Client: Which surface of the target, an anti-sigma-factor antagonist from Rhodospirillales, does this antibody Fv cover?

Target sequence: MECTSQAIGGDLIFTLSGRMTFKDHKQFRNVLQDVSKNVYQRAIFDLNRLEFIDSFGVGMLLIVKDAAETRSKSVVLRKPQGQVEHMVQIAKLAKLFTVE

Starting Fv: VH: QVQLVQSGAEVKKPGASVKLSCKASGYTFTGFNMHWVRQAPGQSLEWLGWINIGNGYTQYSQKFQDRVTITRDTSARTSYMELSSLRSGDTAVYFCARVGPGRSFTTLGYWGKGTLVTVSS VL: DIQMTQSPDSLAVSLGERATINCKSSQSDPNDEFANKLVAWYQQKPGQPPKVLIYWATRRISGVPDRFSASGSGTDFTLTISSLQAADVAVYYCHQNLFELSTFGQGTKVEIK

Modelled complex:
């Protein structure tokens, strides 16, 4: 998985590509740190180029969501495609995240 | 409703192999990892490994990596655990367990009833 | 090499009294918030598979009575039963999922004194 971040206005945007699995947990420690330390209103996970996510990847998003909400910030999932969109559906993430 | 139905009890001799099955129902099988855990009579839980059902990737306990193989058949919604070179110390109940939903994904939230494997000479 | 060490190995507590179980991980994680997300507690009664009680080190699974609480961070974790009931007689396990491997504590048997 590749992950880049960018702050635009009140949005902290994480752009994800490739495959998000348990192998990426070290990168997600850094994402969690960014969510915990920065000033923003919304954390955005741009999933448009993400090709695959498993249950660990979903769980990492939920861990980051908890960190953001503990700090009164919101989390948005943006443009899940293909297999990732299916995973969003079966994990019922629309009940937990705003999905755009 | 999530259910994990495990194969029946097995009796084996030392040196043999055993292959256990765990059939899943009530959820999208390929969307969640499956773990295998054993428990010798009166003893602690011991983790054997897990499999990503979607792509077949496995991670094994270092203690067992030379003897354990975890697989799945997605069309049958079944995971398998095979343990080779059995010895009396392998007598245990073998559980399959699926990760929990949502925030509890790092837990083993759904368990089969277990399969007793007895290894005796 | 990762270990989860529980203490005590067994515990006898009078009905209505507090039971306290400790668990220590041999691995420290510099990000305590992330490390806590990997820790769970389980209850196992004889002849049954384990049942998860606590996720993310401190949060109760839905339906678990509020007499069960958990605390800790980093390497040291605690499960507390504030007022022991007969139904709480079981073996309790802490568990840490470190992705490359998953480790259970050795278990703590809780009995009525």
């Amino acid at each position: 998985m590749e992950c880049t971040s960018q702050a635009i206005g009140g949005d902290l945007i994480f752009t994800l590509s490739g495959r998000m699995t348990f192998k990426d947990h070290k990168q997600f420690r850094n994402v969690l740190q960014d969510v915990s330390k920065n000033v923003y209103q919304r954390a955005i996970f741009d999933l448009n180029r993400l090709e695959f996510i498993d249950s660990f990847g979903v769980g990492m998003l939920l861990i980051v969501k908890d960190a953001a909400e503990t700090r009164s910030k919101s989390v948005v999932l943006r443009k899940p495609q293909g297999q990732v969109e299916h995973m969003v559906q079966i994990a019922k993430l629309a009940k937990l995240f705003t999905v755009e | 409703q999530v259910q994990l139905v495990q194969s029946g009890a097995e009796v084996k001799k030392p040196g043999a192999s055993v292959k256990l099955s765990c059939k899943a129902s009530g959820y999208t099988f390929t969307g969640f990892n499956m773990h295998w855990v054993r428990q010798a009579p009166g003893q602690s839980l011991e983790w054997l490994g897990w499999i990503n059902i979607g792509n077949g990737y496995t991670q094994y306990s270092q203690k067992f990596q030379d003897r354990v193989t975890i697989t799945r058949d997605t069309s049958a919604r079944t995971s398998y655990m095979e343990l080779s070179s059995l010895r009396s110390g392998d007598t245990a109940v073998y559980f399959c367990a699926r990760v929990g939903p949502g925030r509890s994904f790092t837990t083993l939230g759904y368990w089969g009833k277990g399969t007793l494997v007895t290894v005796s000479s | 090499d990762i270990q989860m060490t529980q203490s005590p190995d067994s515990l006898a507590v009078s009905l209505g009294e507090r039971a306290t179980i400790n668990c220590k991980s041999s691995q420290s994680d510099p990000n305590d918030e992330f490390a806590n997300k990997l820790v769970a507690w389980y209850q196992q009664k004889p002849g049954q598979p384990p049942k998860v009680l606590i996720y993310w080190a401190t949060r109760r699974i839905s339906g678990v009575p509020d007499r069960f609480s958990a605390s800790g961070s980093g390497t040291d974790f605690t499960l507390t039963i504030s007022s022991l009931q007969a139904a709480d007689v079981a073996v309790y396990y802490c568990h840490q999922n470190l992705f490359e491997l998953s480790t259970f504590g050795q278990g703590t048997k809780v009995e009525i004194k």

Consultant: A mostly helical face with adjoining loops. Hydrophobic residues such as F22, F56, M60 and I63 lie among charged ones such as K23, R29, D54 and D66. Binder residues carry HC or LC for heavy or light chain, numbered sequentially along each; all others are the target's. Every structure and outcome here is calculated, and only experiments could confirm them.

Client: The first round is HC Y57E, in CDR-H2. What does the tyrosine touch, and how does glutamate compare?

Consultant: The tyrosine lies against F22 and K23. Predicted binding is improved, so this becomes the parent sequence. Glutamate keeps the F22 contact and forms a salt bridge with K23, probably suiting that lysine better than a neutral ring does. Elsewhere, LC D32 pairs with R29, while LC E33 loses its bridge to R71.

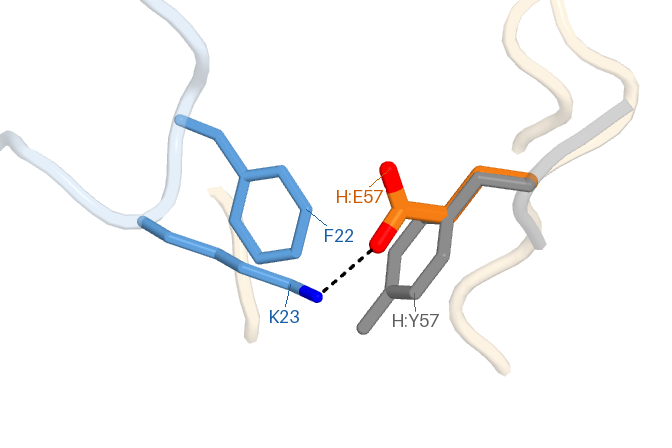
HC Y57E beside F22 and K23, with the old side chain gray, the new one orange and target residues blue. Here and below, any dashes link polar atoms that lie close in one sampled model; the description keeps to bonds found in a majority of the models.

Client: What about LC D32A, which removes that CDR-L1 salt bridge to R29?

Consultant: Predicted binding is essentially unchanged, and the parent sequence stays. Alanine makes no lasting contact, but LC E33 regains R71, which may compensate.

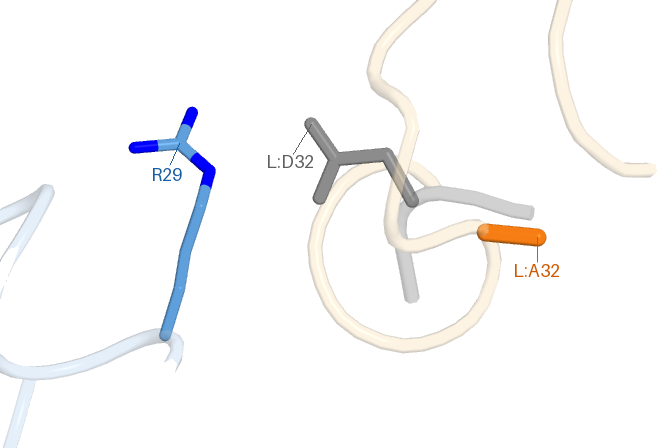
LC D32A shown with R29.

Client: HC E57I replaces the glutamate that touches F22 and pairs with K23. What happens?

Consultant: It underperforms in silico, so glutamate remains. Isoleucine only grazes F22 and cannot pair with lysine, which supports the idea that charge matters here.

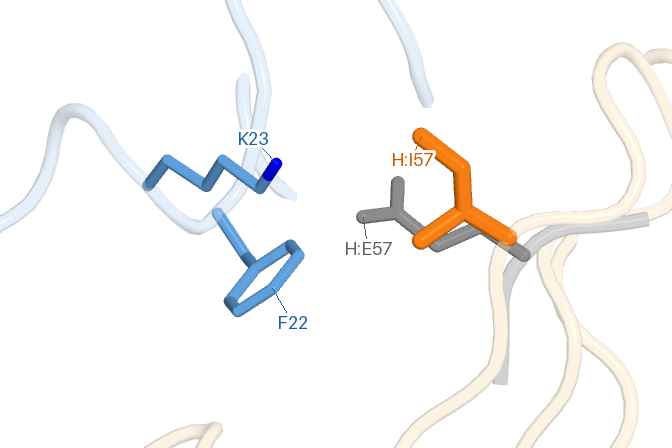
HC E57I near F22 and K23.

Client: And LC F99Y, in CDR-L3?

Consultant: The phenylalanine rests against F22 and F56. Tyrosine comes out level in the prediction and is not adopted. Its ring meets H25 and F56, so the hydroxyl seems tolerated without adding anything.

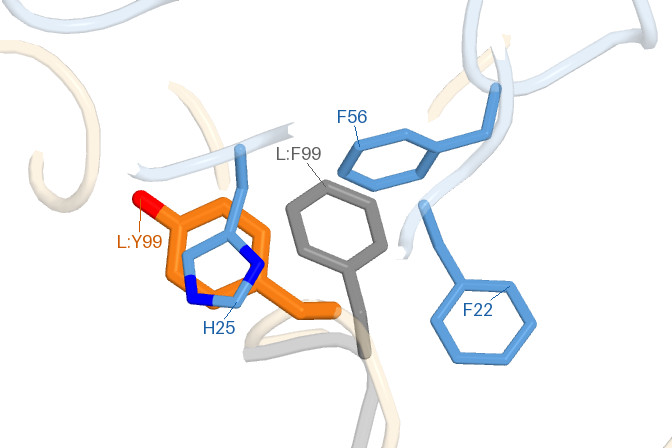
LC F99Y among F22, H25 and F56.

Client: HC T28 in CDR-H1 touches I90. How does HC T28A fare?

Consultant: The prediction barely moves, and threonine stays. Alanine still reaches I90, suggesting that this contact needs neither the hydroxyl nor the branching.

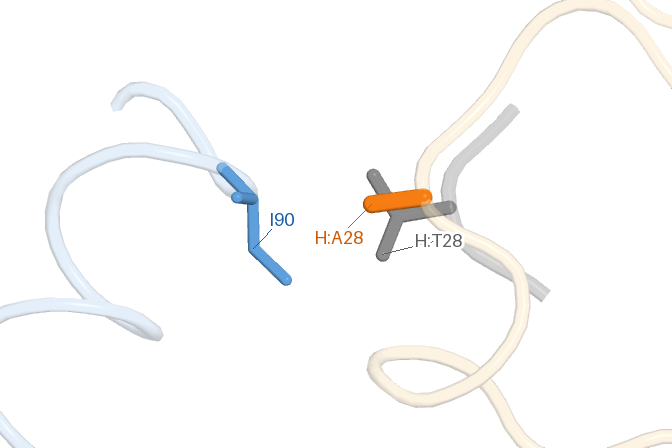
HC T28A next to I90.

Client: Next is LC F34L, in CDR-L1.

Consultant: The phenylalanine sits among H25, R29, L32, M60 and I63. The leucine version is expected to be a stronger binder and is carried forward. It keeps those neighbours except L32, while in CDR-H3, HC F105 shifts onto V58 and L62 and HC T106 meets G59. A smaller hydrophobic group may let the surfaces settle together more comfortably.

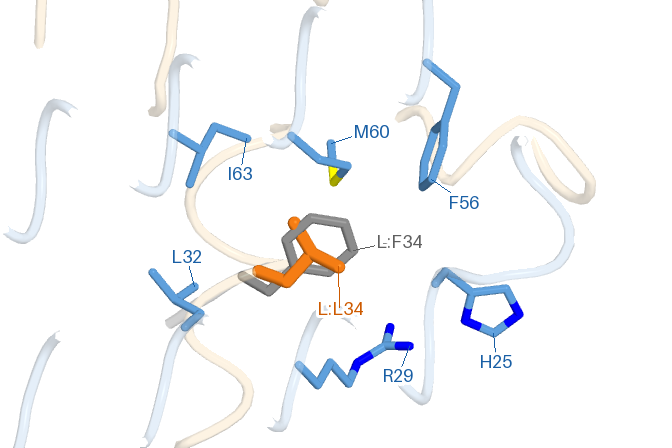
LC F34L with H25, R29, L32, F56, M60 and I63.

Client: LC W56 in CDR-L2 covers L62, I63 and D66. What does LC W56V do?

Consultant: Predicted binding is reduced, so tryptophan is retained. Valine hardly reaches I63 and D66 and leaves L62. New contacts elsewhere, including a hydrogen bond from LC R59 to T70, apparently cannot replace the broad ring lying on this helix.

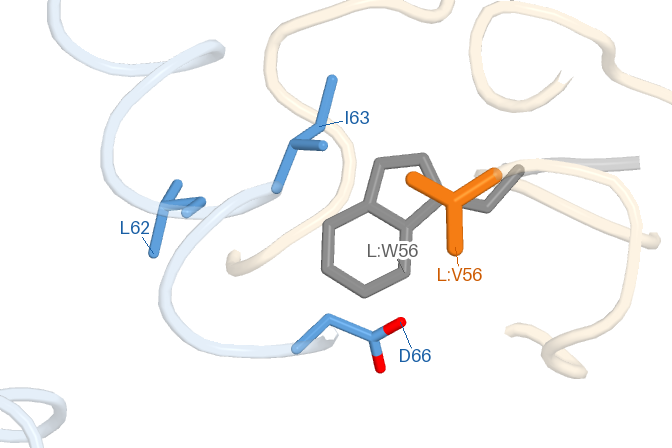
LC W56V opposite L62, I63 and D66.

Client: What about HC N52E, in CDR-H2?

Consultant: In the current parent sequence, the asparagine only brushes the target's F52 and D54. Glutamate comes out ahead in the prediction and is kept. It lies against D54 and S55 and hydrogen-bonds to both the backbone and side chain of S55, while HC N33 gains contact with F56. Those bonds plausibly outweigh the repulsion from the nearby, equally negative D54.

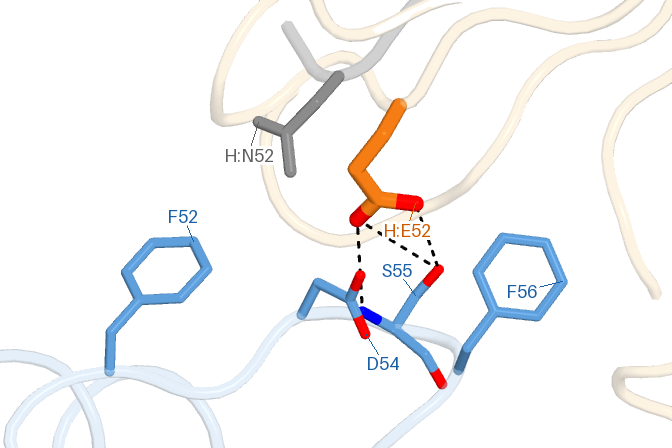
HC N52E with the target's F52, D54, S55 and F56.

Client: LC F99 now contacts F22, H25, F56 and M60. How does LC F99I compare?

Consultant: It is expected to be a weaker binder, and phenylalanine stays. Isoleucine keeps F22 and H25 but loses F56 and M60, and HC E52 gives up a hydrogen bond to S55. Since tyrosine is tolerated, the position seems to need the reach of an aromatic ring.

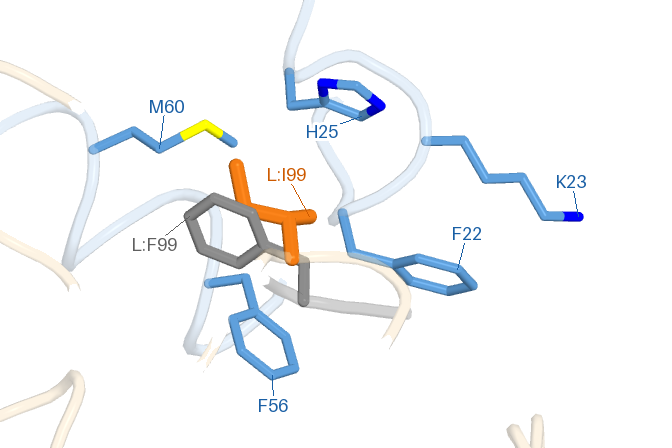
LC F99I amid F22, K23, H25, F56 and M60.

Client: This round combines HC G54V, LC E33P and LC K37Y. What are those positions doing beforehand?

Consultant: HC G54 has no stable contact, LC E33 touches L32, and LC K37 lies on I63 and forms a salt bridge with D66. The combination outperforms in silico and becomes the parent sequence.

HC V54 now meets F52 and D54, and LC P33 rests on R29 and L32. LC Y37 spans L32, I63 and D66, with a hydrogen bond to D66. HC N33 also gains hydrogen bonds to S55. Broader packing may explain the gain, but no single change can take the credit.

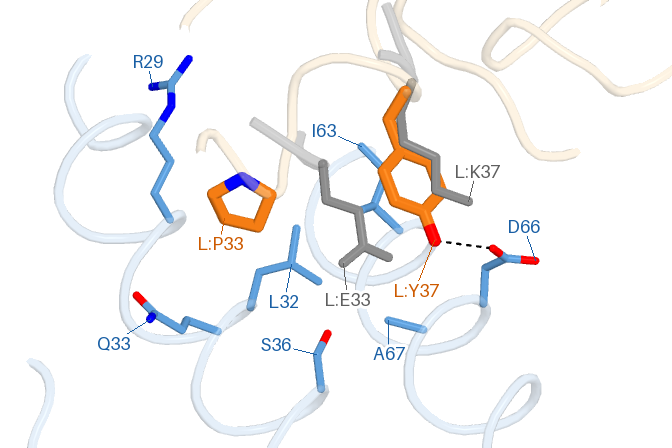
LC K37Y and LC E33P with R29, L32, Q33, S36, I63, D66 and A67.

Client: HC G31 in CDR-H1 makes only glancing contact with S55, M87 and I90. What comes of HC G31L?

Consultant: It comes out behind in the prediction and is dropped. Leucine reaches M87, but HC N33 loses its hydrogen bonds to S55, and HC N55 leaves F52. The added bulk may displace the neighbouring loop residues.

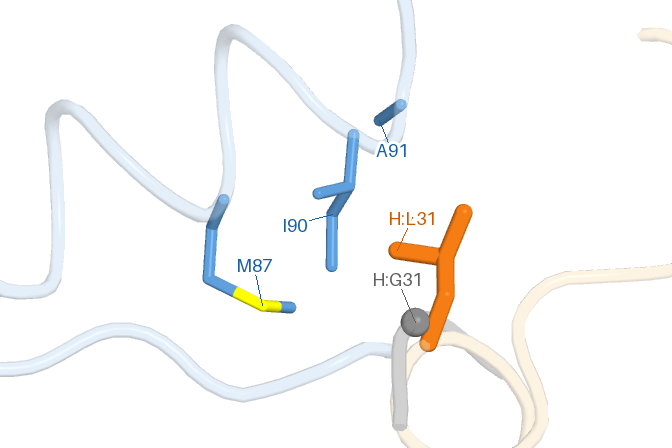
HC G31L near M87, I90 and A91.

Client: And HC G31R, at the same lightly touching glycine?

Consultant: Predicted binding is reduced here too, so glycine remains. Arginine contacts M87 and I90, and its backbone hydrogen-bonds to S55. Yet the bonds from HC N33 to S55 vanish again, and HC T28 leaves I90. Two chemically different side chains disrupt the same bonds, which points to limited room.

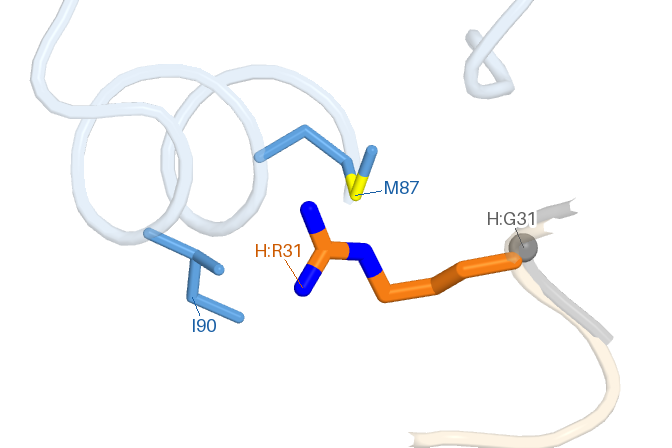
HC G31R with M87 and I90, the old binder superimposed on the new pose.

Client: LC Y37 covers L32 and I63 and hydrogen-bonds to D66. What about LC Y37V?

Consultant: That design is expected to be a much weaker binder and is set aside. Valine holds no lasting contact with the target. It is probably too short for this gap, and its side chain offers D66 no hydrogen bond.

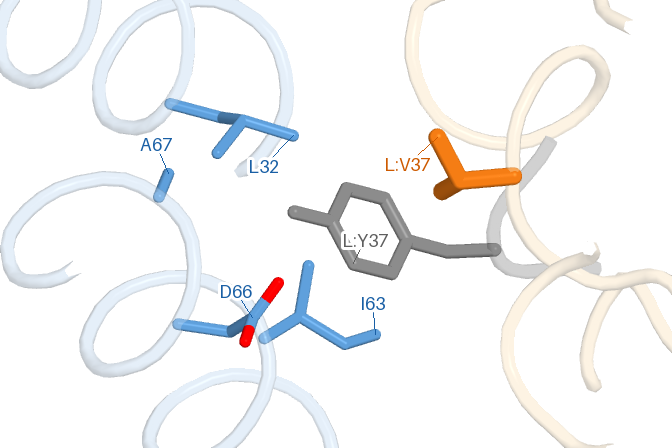
LC Y37V facing L32, I63, D66 and A67.

Client: HC N55 in CDR-H2 lies against the target's F52. How does HC N55Y do?

Consultant: It underperforms in silico, leaving asparagine in place. Tyrosine still touches F52, but HC E52 loses its contact with D54 and its hydrogen bond to the S55 backbone. The larger ring may push the loop out of position, despite some new packing elsewhere.

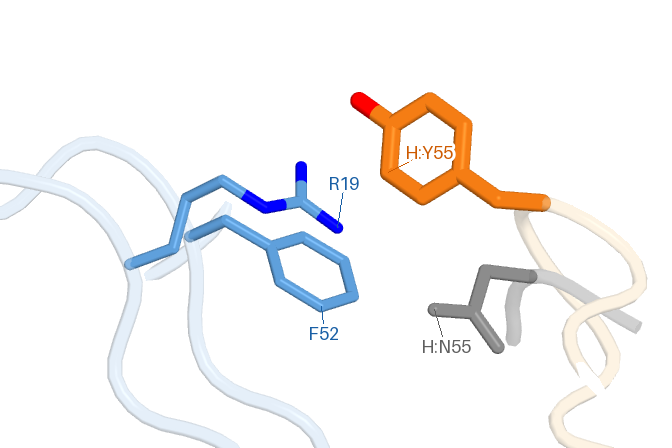
HC N55Y beside R19 and F52.

Client: What does LC Y37H do to the tyrosine's hold on L32, I63 and D66?

Consultant: Predicted binding is about the same, and the parent sequence keeps tyrosine. Histidine loses L32 but still touches I63 and hydrogen-bonds to D66. Set against valine, this suggests that reaching those two residues matters more than covering L32.

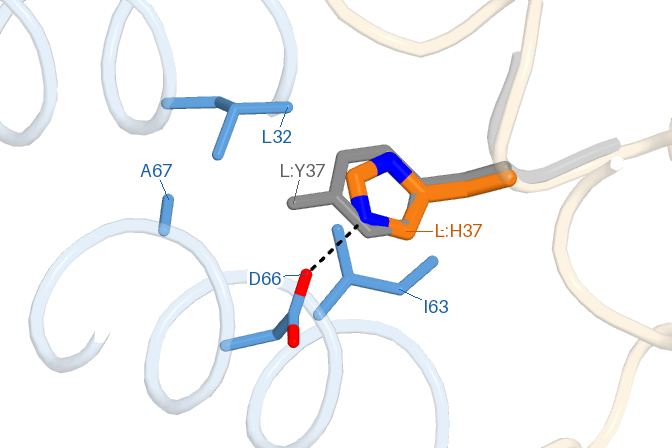
LC Y37H with L32, I63, D66 and A67.

Client: Which design is best overall?

Consultant: The one carrying HC N52E, HC G54V and HC Y57E together with LC E33P, LC F34L and LC K37Y. It is expected to be a much stronger binder than the starting Fv, and its interface is predicted with confidence.

Final Fv: VH: QVQLVQSGAEVKKPGASVKLSCKASGYTFTGFNMHWVRQAPGQSLEWLGWIEIVNGETQYSQKFQDRVTITRDTSARTSYMELSSLRSGDTAVYFCARVGPGRSFTTLGYWGKGTLVTVSS VL: DIQMTQSPDSLAVSLGERATINCKSSQSDPNDPLANYLVAWYQQKPGQPPKVLIYWATRRISGVPDRFSASGSGTDFTLTISSLQAADVAVYYCHQNLFELSTFGQGTKVEIK

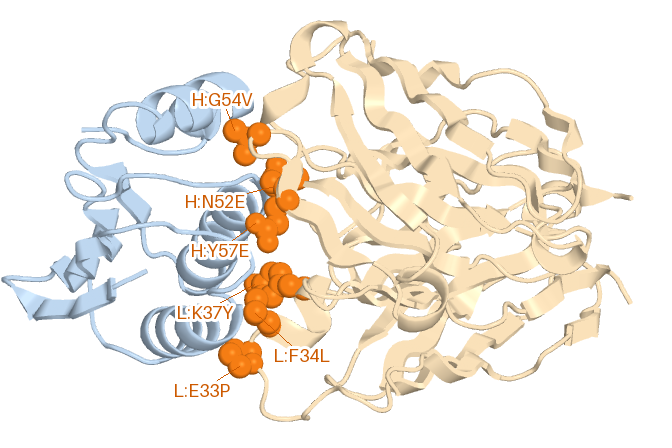
The whole final complex, with the target pale blue, the binder pale orange and side chains that differ from the start as orange spheres.

Client: So what does this target want from a binder?

Consultant: The predictions favor hydrophobic coverage of its helices, supported by well-placed polar groups. LC 37 does best with a ring that reaches I63 and hydrogen-bonds to D66, whether tyrosine or histidine. LC 56 favors a broad tryptophan over the same helix, LC 99 an aromatic ring against F56, and LC 34 leucine over phenylalanine.

On the heavy chain, they favor glutamate at HC 57 to pair with K23, and glutamate at HC 52 to hydrogen-bond with S55 alongside HC N33. HC V54 and LC P33 fit, though their individual value is unresolved, while HC 28 and LC 32 tolerate alanine.

The predictions argue against short branched side chains at LC 37, LC 56, LC 99 and HC 57. They also disfavor bulk at HC 31 or HC 55, where larger residues cost existing hydrogen bonds to S55.